Scientist: The starting design is an antibody Fv against the head-to-tail stopper protein.

Target: MTFPAQFDVQYEKYRAGAKNAHGNAVDAWDPPVPRKVIGWGPPQSSQPEPKLAGHDREVVDIEVMVPPDWTSGHRDRITLPGEGITQQIGGVESTAGNPFGWVPGHIINVRRVDG

Starting design: VH: QVQLQESGPGLVAPSQSLSITCTVSGFSLKRHIINWVRQPPGKGLEWLGMILRGGNVFYNSALKSRLSISKDNSKSQVFLKMNSLHTDDTARYYCARLDKYGMDYWGQGTTVTVSS VL: DIVLTQSPASLSASVGETVTITCRASGNIENALAWYQQKQGKSPQLLVYYASNLADGVPSRFSGSGSGTQYSLKINSLQPDDFGSYYCQHYYDGITFGGGTKLEIK

Modelled complex:
């Protein structure tokens, strides 16, 4: 049971523990692969306050609506057409327990990546 | 103070296209989902499609080959275009805001008559 | 595609009566169902969401119930302002309206 996941995005899985030639920790991501999502947009809110997510309470720029079988994790990257590269904050949020969840599936919270 | 208002052509010939504009006020278009619904005279409501907050669009599967929905957040406007009109496309056309509670605010609608 | 079948298609009733309108879904919609009232010449208005929750400002003589594939709207003690058309609508895997029920004064 889902709205169709018909919109292509590019997904990059974060690889913890990567090191540069000097042995220093660096951030690394797998090569981009295409995946399909239901849609995206700014957080739905009746308040002016920013949406925060994750352990560090980061500001959520975009909610991405994903199918129920979607897997991804903190710091994974998603390039959204028209929005550029974004990075996931925290884990996948389920909408299945939301009594007002008219769009079935899950949400991932992302922030825009500068440069 | 939430308000939606449809503006359309009134009378259109068969095989032509219709364009309807929904102008919204009192809320942020970029943070809400807008639906298009029509109602032929004396008949029930028919969902046409919706545009998500970020611009993704879902259409009624029976009509999707003829429909296009888009929006301009800076003008607070949502657009419906329907091609290849038939006389049974005669209806009152509504835009409605979808919130997690349902379609909570509707425009007053605009009547489109398809007649030669 | 999930289809909603409303019954009856029309209903005549008197002020003070209690009426029930039903909406049957062709598959389980898990309470993702809303009810709308449309008075003659007016836009639809939301009455009930998520099968049983009243929208703001809706009188308590309206109630929604049901689960799975079977849903109902009950109107106790009909008032003159209640006459009009009623539509169910699901939002489970898309959006579809029922065919409507016209409630007329007897």

How does it sit?

Colleague: Numbering each chain sequentially, heavy CDR-H2 lies along target Ile38 to Gln44, with heavy Arg53 forming a salt bridge to target Glu63. Heavy Ile33, Met50 and Leu98 and light Tyr91 gather around target Trp102. These structures, like every gain, loss or tie, are computed rather than measured.

Scientist: Take heavy Phe58 to Leu, heavy Leu98 to Phe and light Tyr50 to Phe. Heavy Phe58 rests against target Phe3, Pro4, Phe7 and Ile38, and the other two against target Trp102 and Pro99, respectively. Does this tend to improve or spoil binding?

Colleague: It is predicted to spoil it badly, leaving no reliable pose. Leucine may cover that nonpolar patch less well than a ring, but the three swaps can't be separated.

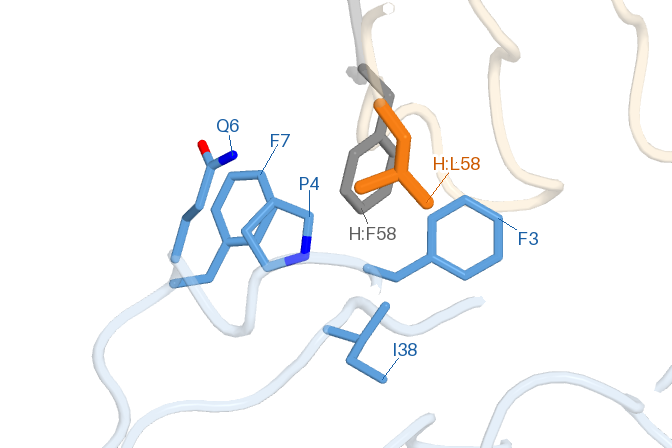
Heavy Phe58 to Leu, with the old side chain gray, the new one orange, and target Phe3, Pro4, Phe7 and Ile38 blue. Throughout, dashed lines are the polar contacts of just the one model drawn; some don't hold up in repeat predictions, and the text doesn't count them.

Scientist: Would heavy Phe58 to Thr, with heavy Tyr101 to Trp, hurt how it sticks? Heavy Tyr101 only grazes target Phe100.

Colleague: Yes, it's predicted to hurt, though less severely. The placement is uncertain, so whether tryptophan partly offsets the lost ring remains open.

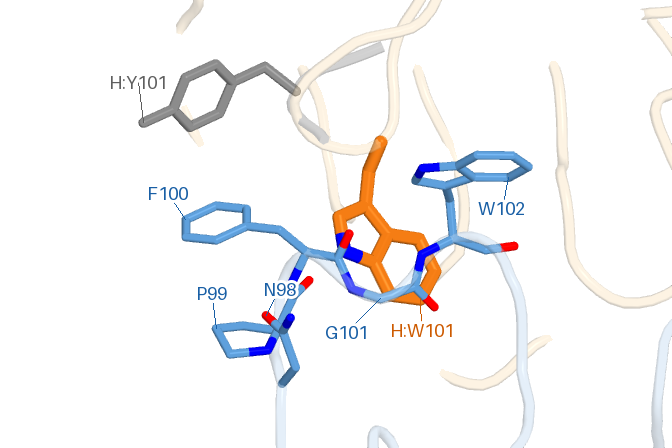
Heavy Tyr101 to Trp, laid onto the parent's pose, near target Pro99, Phe100 and Trp102.

Scientist: Is binding worse or better with heavy Phe58 to Met alone, at the patch around target Phe3 and Ile38?

Colleague: Far worse in the prediction, with no settled pose. This round isolates the position. Methionine is hydrophobic but flexible, which suggests the patch needs a flat aromatic face.

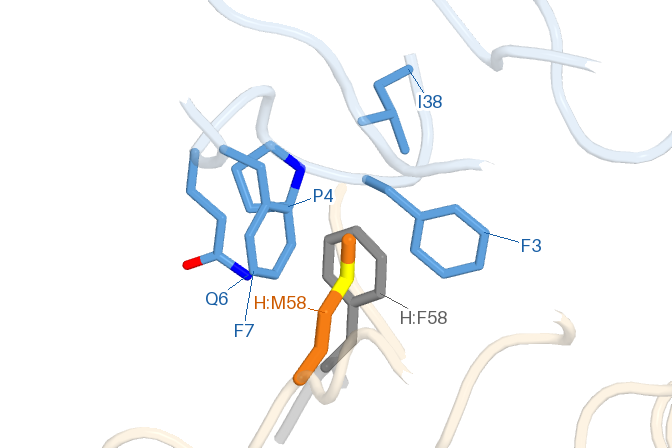
Heavy Phe58 to Met beside target Phe3, Pro4, Phe7 and Ile38.

Scientist: Pair heavy Phe58 to Glu with light Asn53 to Gly, where the asparagine brushes target Phe100. Does that improve binding or spoil it?

Colleague: It should spoil it greatly. No trustworthy pose emerges, but burying a charge among nonpolar side chains is a plausible cost.

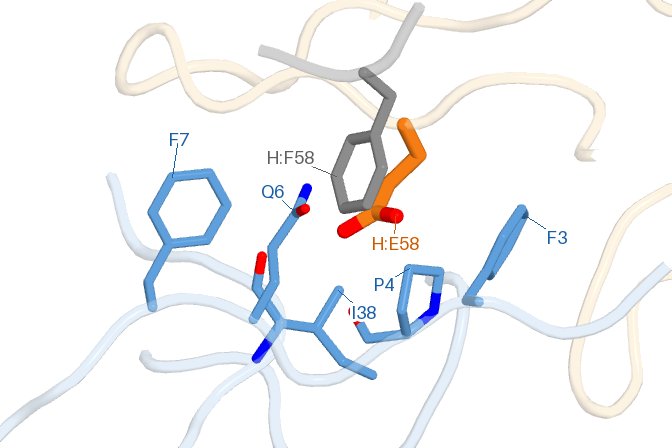
Heavy Phe58 to Glu beside target Phe3, Pro4, Phe7 and Ile38.

Scientist: Heavy Asn56 lies against target Phe7, Gly39 and Trp40, hydrogen-bonding to that tryptophan's backbone. Heavy Leu98 meets target Trp102, and light Tyr49, in the framework, meets target Phe100. Would heavy Asn56 to Gly, heavy Leu98 to Gly and light Tyr49 to Lys hurt?

Colleague: Yes, the predicted loss is large, and the binder has no clear placement. The glycines remove contacting side chains and loosen their loops, while lysine replaces a ring. Any of these could contribute.

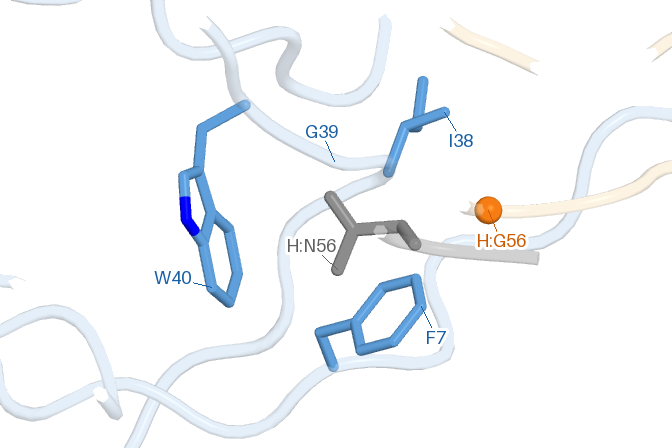
Heavy Asn56 to Gly near target Phe7, Gly39 and Trp40.

Scientist: Is binding worse or better with heavy Asn56 to Leu and heavy Lys100 to Tyr? The lysine leans on target Phe100.

Colleague: Much worse, as modelled, with no dependable pose. Leucine is about asparagine's size, but its side chain can't hydrogen-bond. That may matter, though so may the other swap.

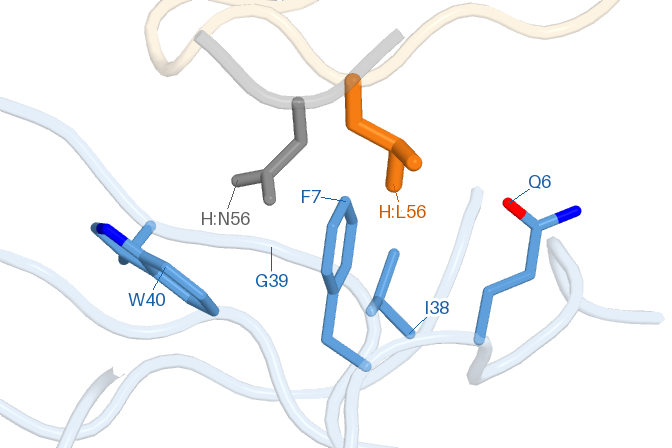
Heavy Asn56 to Leu near target Phe7, Gly39 and Trp40.

Scientist: Consider heavy Gly54 to Ser, heavy Tyr101 to Arg and light Tyr91 to Phe. The glycine bonds backbone to backbone with target Trp40, the heavy tyrosine skims target Phe100, and the light one sits against target Trp102. Do these improve or spoil binding?

Colleague: They're expected to spoil it severely, and the geometry is unresolved. Serine might crowd a close backbone approach, but the contacts don't identify a cause.

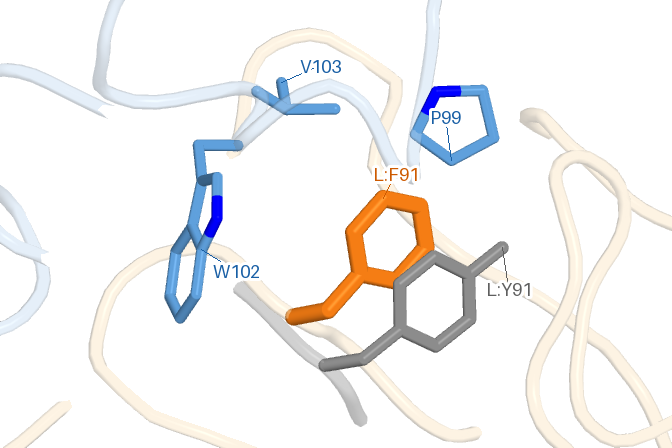
Light Tyr91 to Phe beside target Pro99, Trp102 and Val103.

Scientist: Would heavy Lys30 to Leu and light Asn53 to Val hurt? The old residues only brush target Pro42 and Phe100, respectively.

Colleague: Yes, they're predicted to hurt a great deal, with no convincing pose. Such marginal contacts don't explain the drop.

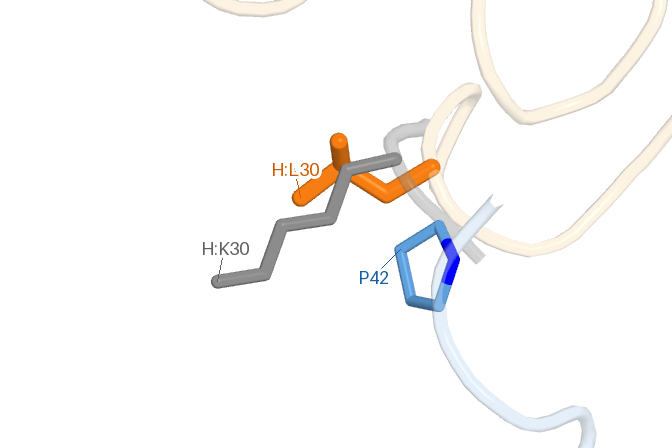
Heavy Lys30 to Leu beside target Pro42.

Scientist: Is binding worse or better with heavy Asn56 to Ser, heavy Asp99 to Glu and light Asp93 to Gly? The heavy aspartate grazes target Gln44 and Trp102, and the light one target Met1 to Phe3.

Colleague: The prediction is far worse, without a firm pose. Serine may be too short to reach the backbone of target Trp40, though it isn't tested alone.

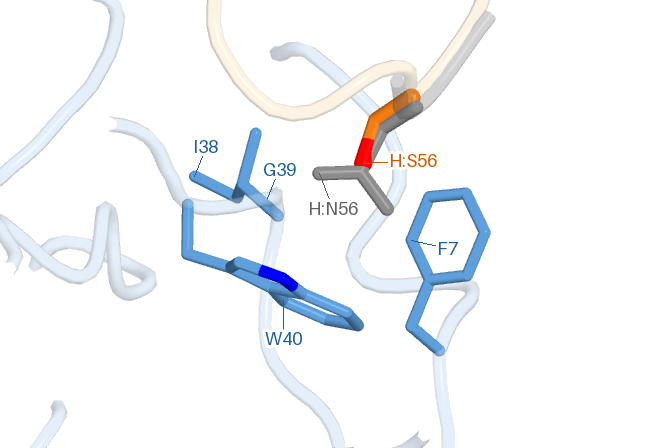
Heavy Asn56 to Ser near target Phe7, Gly39 and Trp40.

Scientist: Do heavy Asn56 to Tyr, heavy Val57 to Arg and heavy Asp99 to Tyr tend to improve or spoil binding? The valine lightly touches target Gln6 and Phe7.

Colleague: They should spoil it badly. There is no credible arrangement to inspect, but the bulkier side chains may not fit.

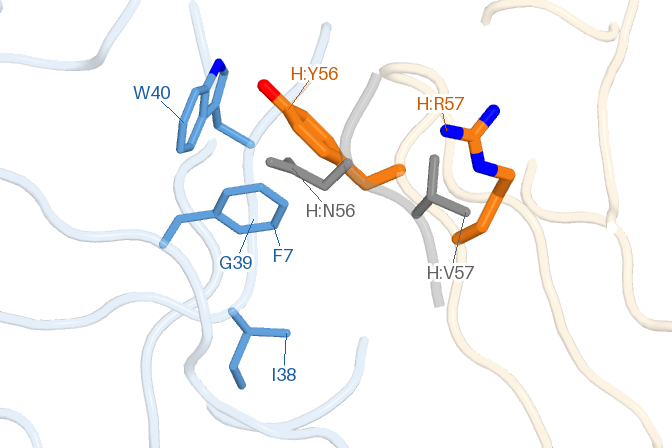
Heavy Asn56 to Tyr and Val57 to Arg near target Phe7, Ile38, Gly39 and Trp40.

Scientist: Would heavy Lys30 to Arg, heavy His32 to Asn and heavy Asn56 to Gln hurt? The lysine skims target Pro42, the histidine has no lasting contact, and heavy Asn56 bonds to target Trp40.

Colleague: No, they should help, actually, and this becomes the parent. Heavy Gln56 keeps the packing and the bond to the target backbone, probably because it keeps the amide. Heavy Arg30 settles against target Pro42, and heavy Asn32 just reaches target Gln44. No single swap can take the credit.

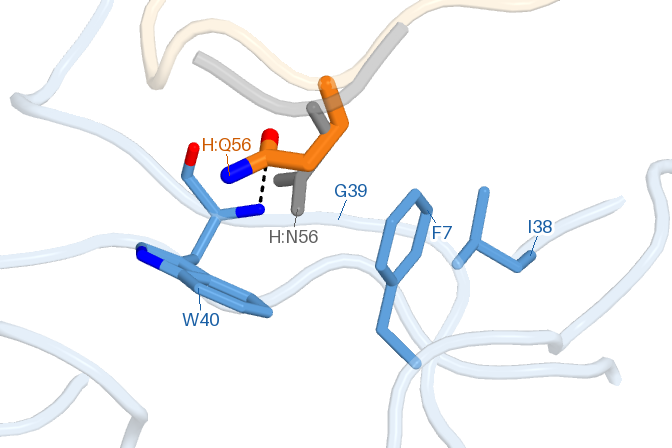
Heavy Asn56 to Gln near target Phe7, Gly39 and Trp40.

Scientist: In this parent, heavy Phe58 contacts target Phe3, Pro4 and Ile38. Is binding worse or better with heavy Phe58 to Tyr?

Colleague: Better, by prediction, and the swap carries forward. Tyrosine lies against target Phe3, Gln6, Phe7 and Ile38 and hydrogen-bonds to the backbones of target Pro4 and Ile38. The ring likely preserves the nonpolar fit, while the hydroxyl satisfies backbone groups that phenylalanine can't.

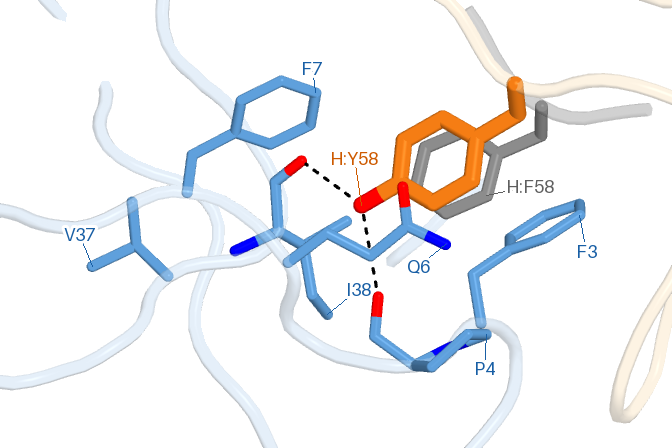
Heavy Phe58 to Tyr among target Phe3, Pro4, Gln6, Phe7 and Ile38.

Scientist: Do light Asn31 to Leu and light Tyr91 to Lys improve or spoil binding? The asparagine has no regular target partner, and the tyrosine rests on target Trp102.

Colleague: They seem to do neither in the prediction, so the parent stays. Light Leu31 remains out of steady contact. Light Lys91 still lies against target Trp102 and bonds to it through its own backbone, suggesting a ring is dispensable here. Heavy Lys100 gains target Gly101, while heavy Arg31 and Asn32 lose contacts with target Ser45, so the changes may cancel.

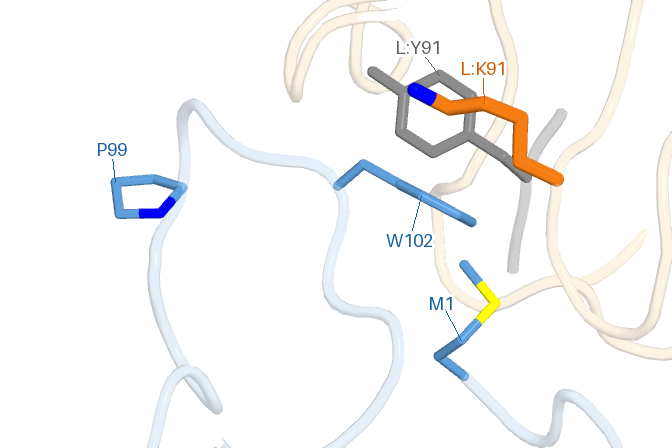
Light Tyr91 to Lys beside target Met1, Pro99 and Trp102.

Scientist: Would light Tyr91 to Val, at that same tryptophan, hurt alongside light Gly94 to Thr? The glycine grazes target Phe3.

Colleague: No, the pair is expected to help, and both enter the parent. Light Val91 contacts target Phe3 as well as Trp102, while light Thr94 still only grazes target Phe3. Farther away, heavy Arg31 trades packing with target Pro42 for contact with Gln44 and bonds to the target backbone at Gln44 and Ser45. Compact valine may suit the space by the two rings, but neither swap is isolated.

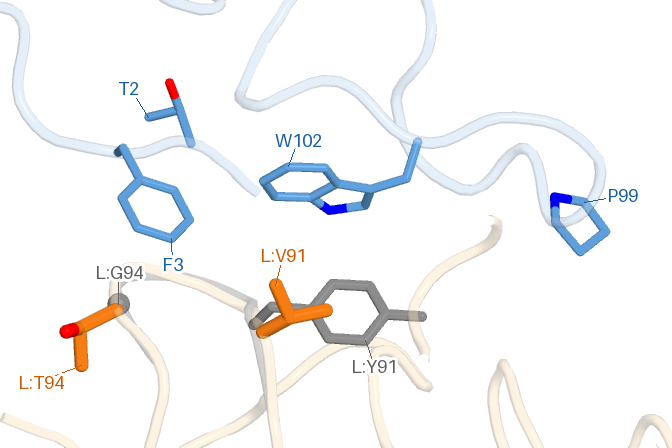
Light Tyr91 to Val and Gly94 to Thr near target Thr2, Phe3, Pro99 and Trp102.

Scientist: Light Tyr50 now sits against target Gly97. Is binding worse or better with light Tyr50 to Arg?

Colleague: Neither; predicted binding is about unchanged, and the parent stays. Arginine reaches target Trp102. Heavy Lys100 picks up target Gly101, and light Tyr92 gains target Phe3 and Pro104. However, heavy Ile33 and Tyr101 lose their packing with target Trp102, as does heavy Tyr58 with target Pro4. It looks like an even trade.

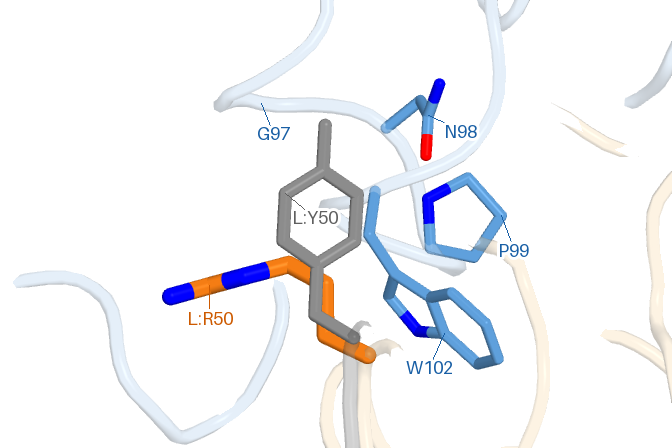
Light Tyr50 to Arg near target Gly97, Pro99 and Trp102.

Scientist: Does heavy Gln56 to Ile tend to improve or spoil binding? The glutamine contacts target Phe7, Gly39 and Trp40 and bonds to the backbone there.

Colleague: It's predicted to spoil it sharply, with no reliable pose, so glutamine stays. This lone swap supports the inference that the site needs an amide, though isoleucine's branched shape may also fit poorly.

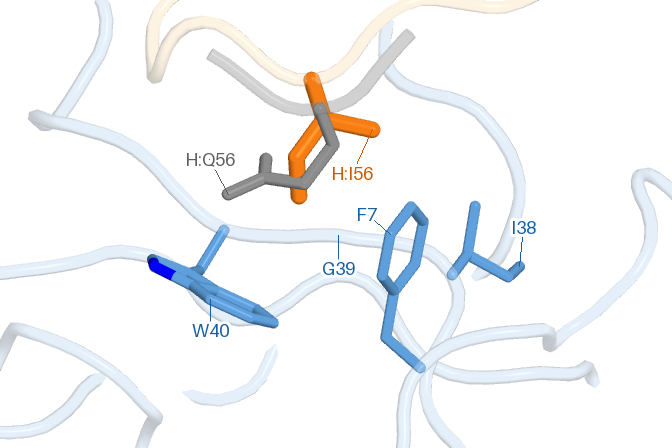
Heavy Gln56 to Ile near target Phe7, Gly39 and Trp40.

Scientist: Which design is best overall?

Colleague: The one carrying heavy Lys30 to Arg, His32 to Asn, Asn56 to Gln and Phe58 to Tyr, with light Tyr91 to Val and Gly94 to Thr. Its predicted binding is far better than the starting design's.

Final design: VH: QVQLQESGPGLVAPSQSLSITCTVSGFSLRRNIINWVRQPPGKGLEWLGMILRGGQVYYNSALKSRLSISKDNSKSQVFLKMNSLHTDDTARYYCARLDKYGMDYWGQGTTVTVSS VL: DIVLTQSPASLSASVGETVTITCRASGNIENALAWYQQKQGKSPQLLVYYASNLADGVPSRFSGSGSGTQYSLKINSLQPDDFGSYYCQHVYDTITFGGGTKLEIK

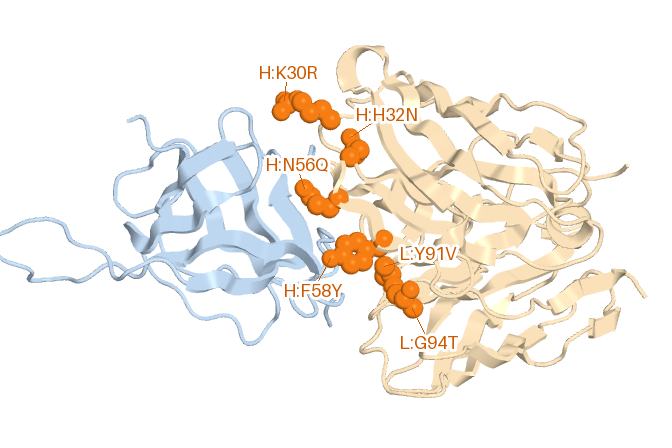
The whole final complex, with the target pale blue, the binder pale orange and side chains that differ from the start as orange spheres.

Scientist: What does this target want from a binder?

Colleague: The predictions favor packing combined with hydrogen bonds to its backbone. Heavy position 58 does best with an aromatic ring, preferably tyrosine, against target Phe3, Phe7 and Ile38. Heavy position 56 favors an amide that reaches target Trp40, where heavy Gly54 also bonds.

The best model surrounds target Trp102 with nonpolar side chains, including heavy Ile33, Met50 and Leu98 and light Val91. Heavy Arg31 and Arg53 form salt bridges with target Glu49 and Glu63, respectively, though no round tests them. Light positions 50 and 91 appear more tolerant.

The predictions argue against removing the ring at heavy 58 or the amide at heavy 56, even for a hydrophobic replacement, and against assuming that residues with faint contacts are free to change.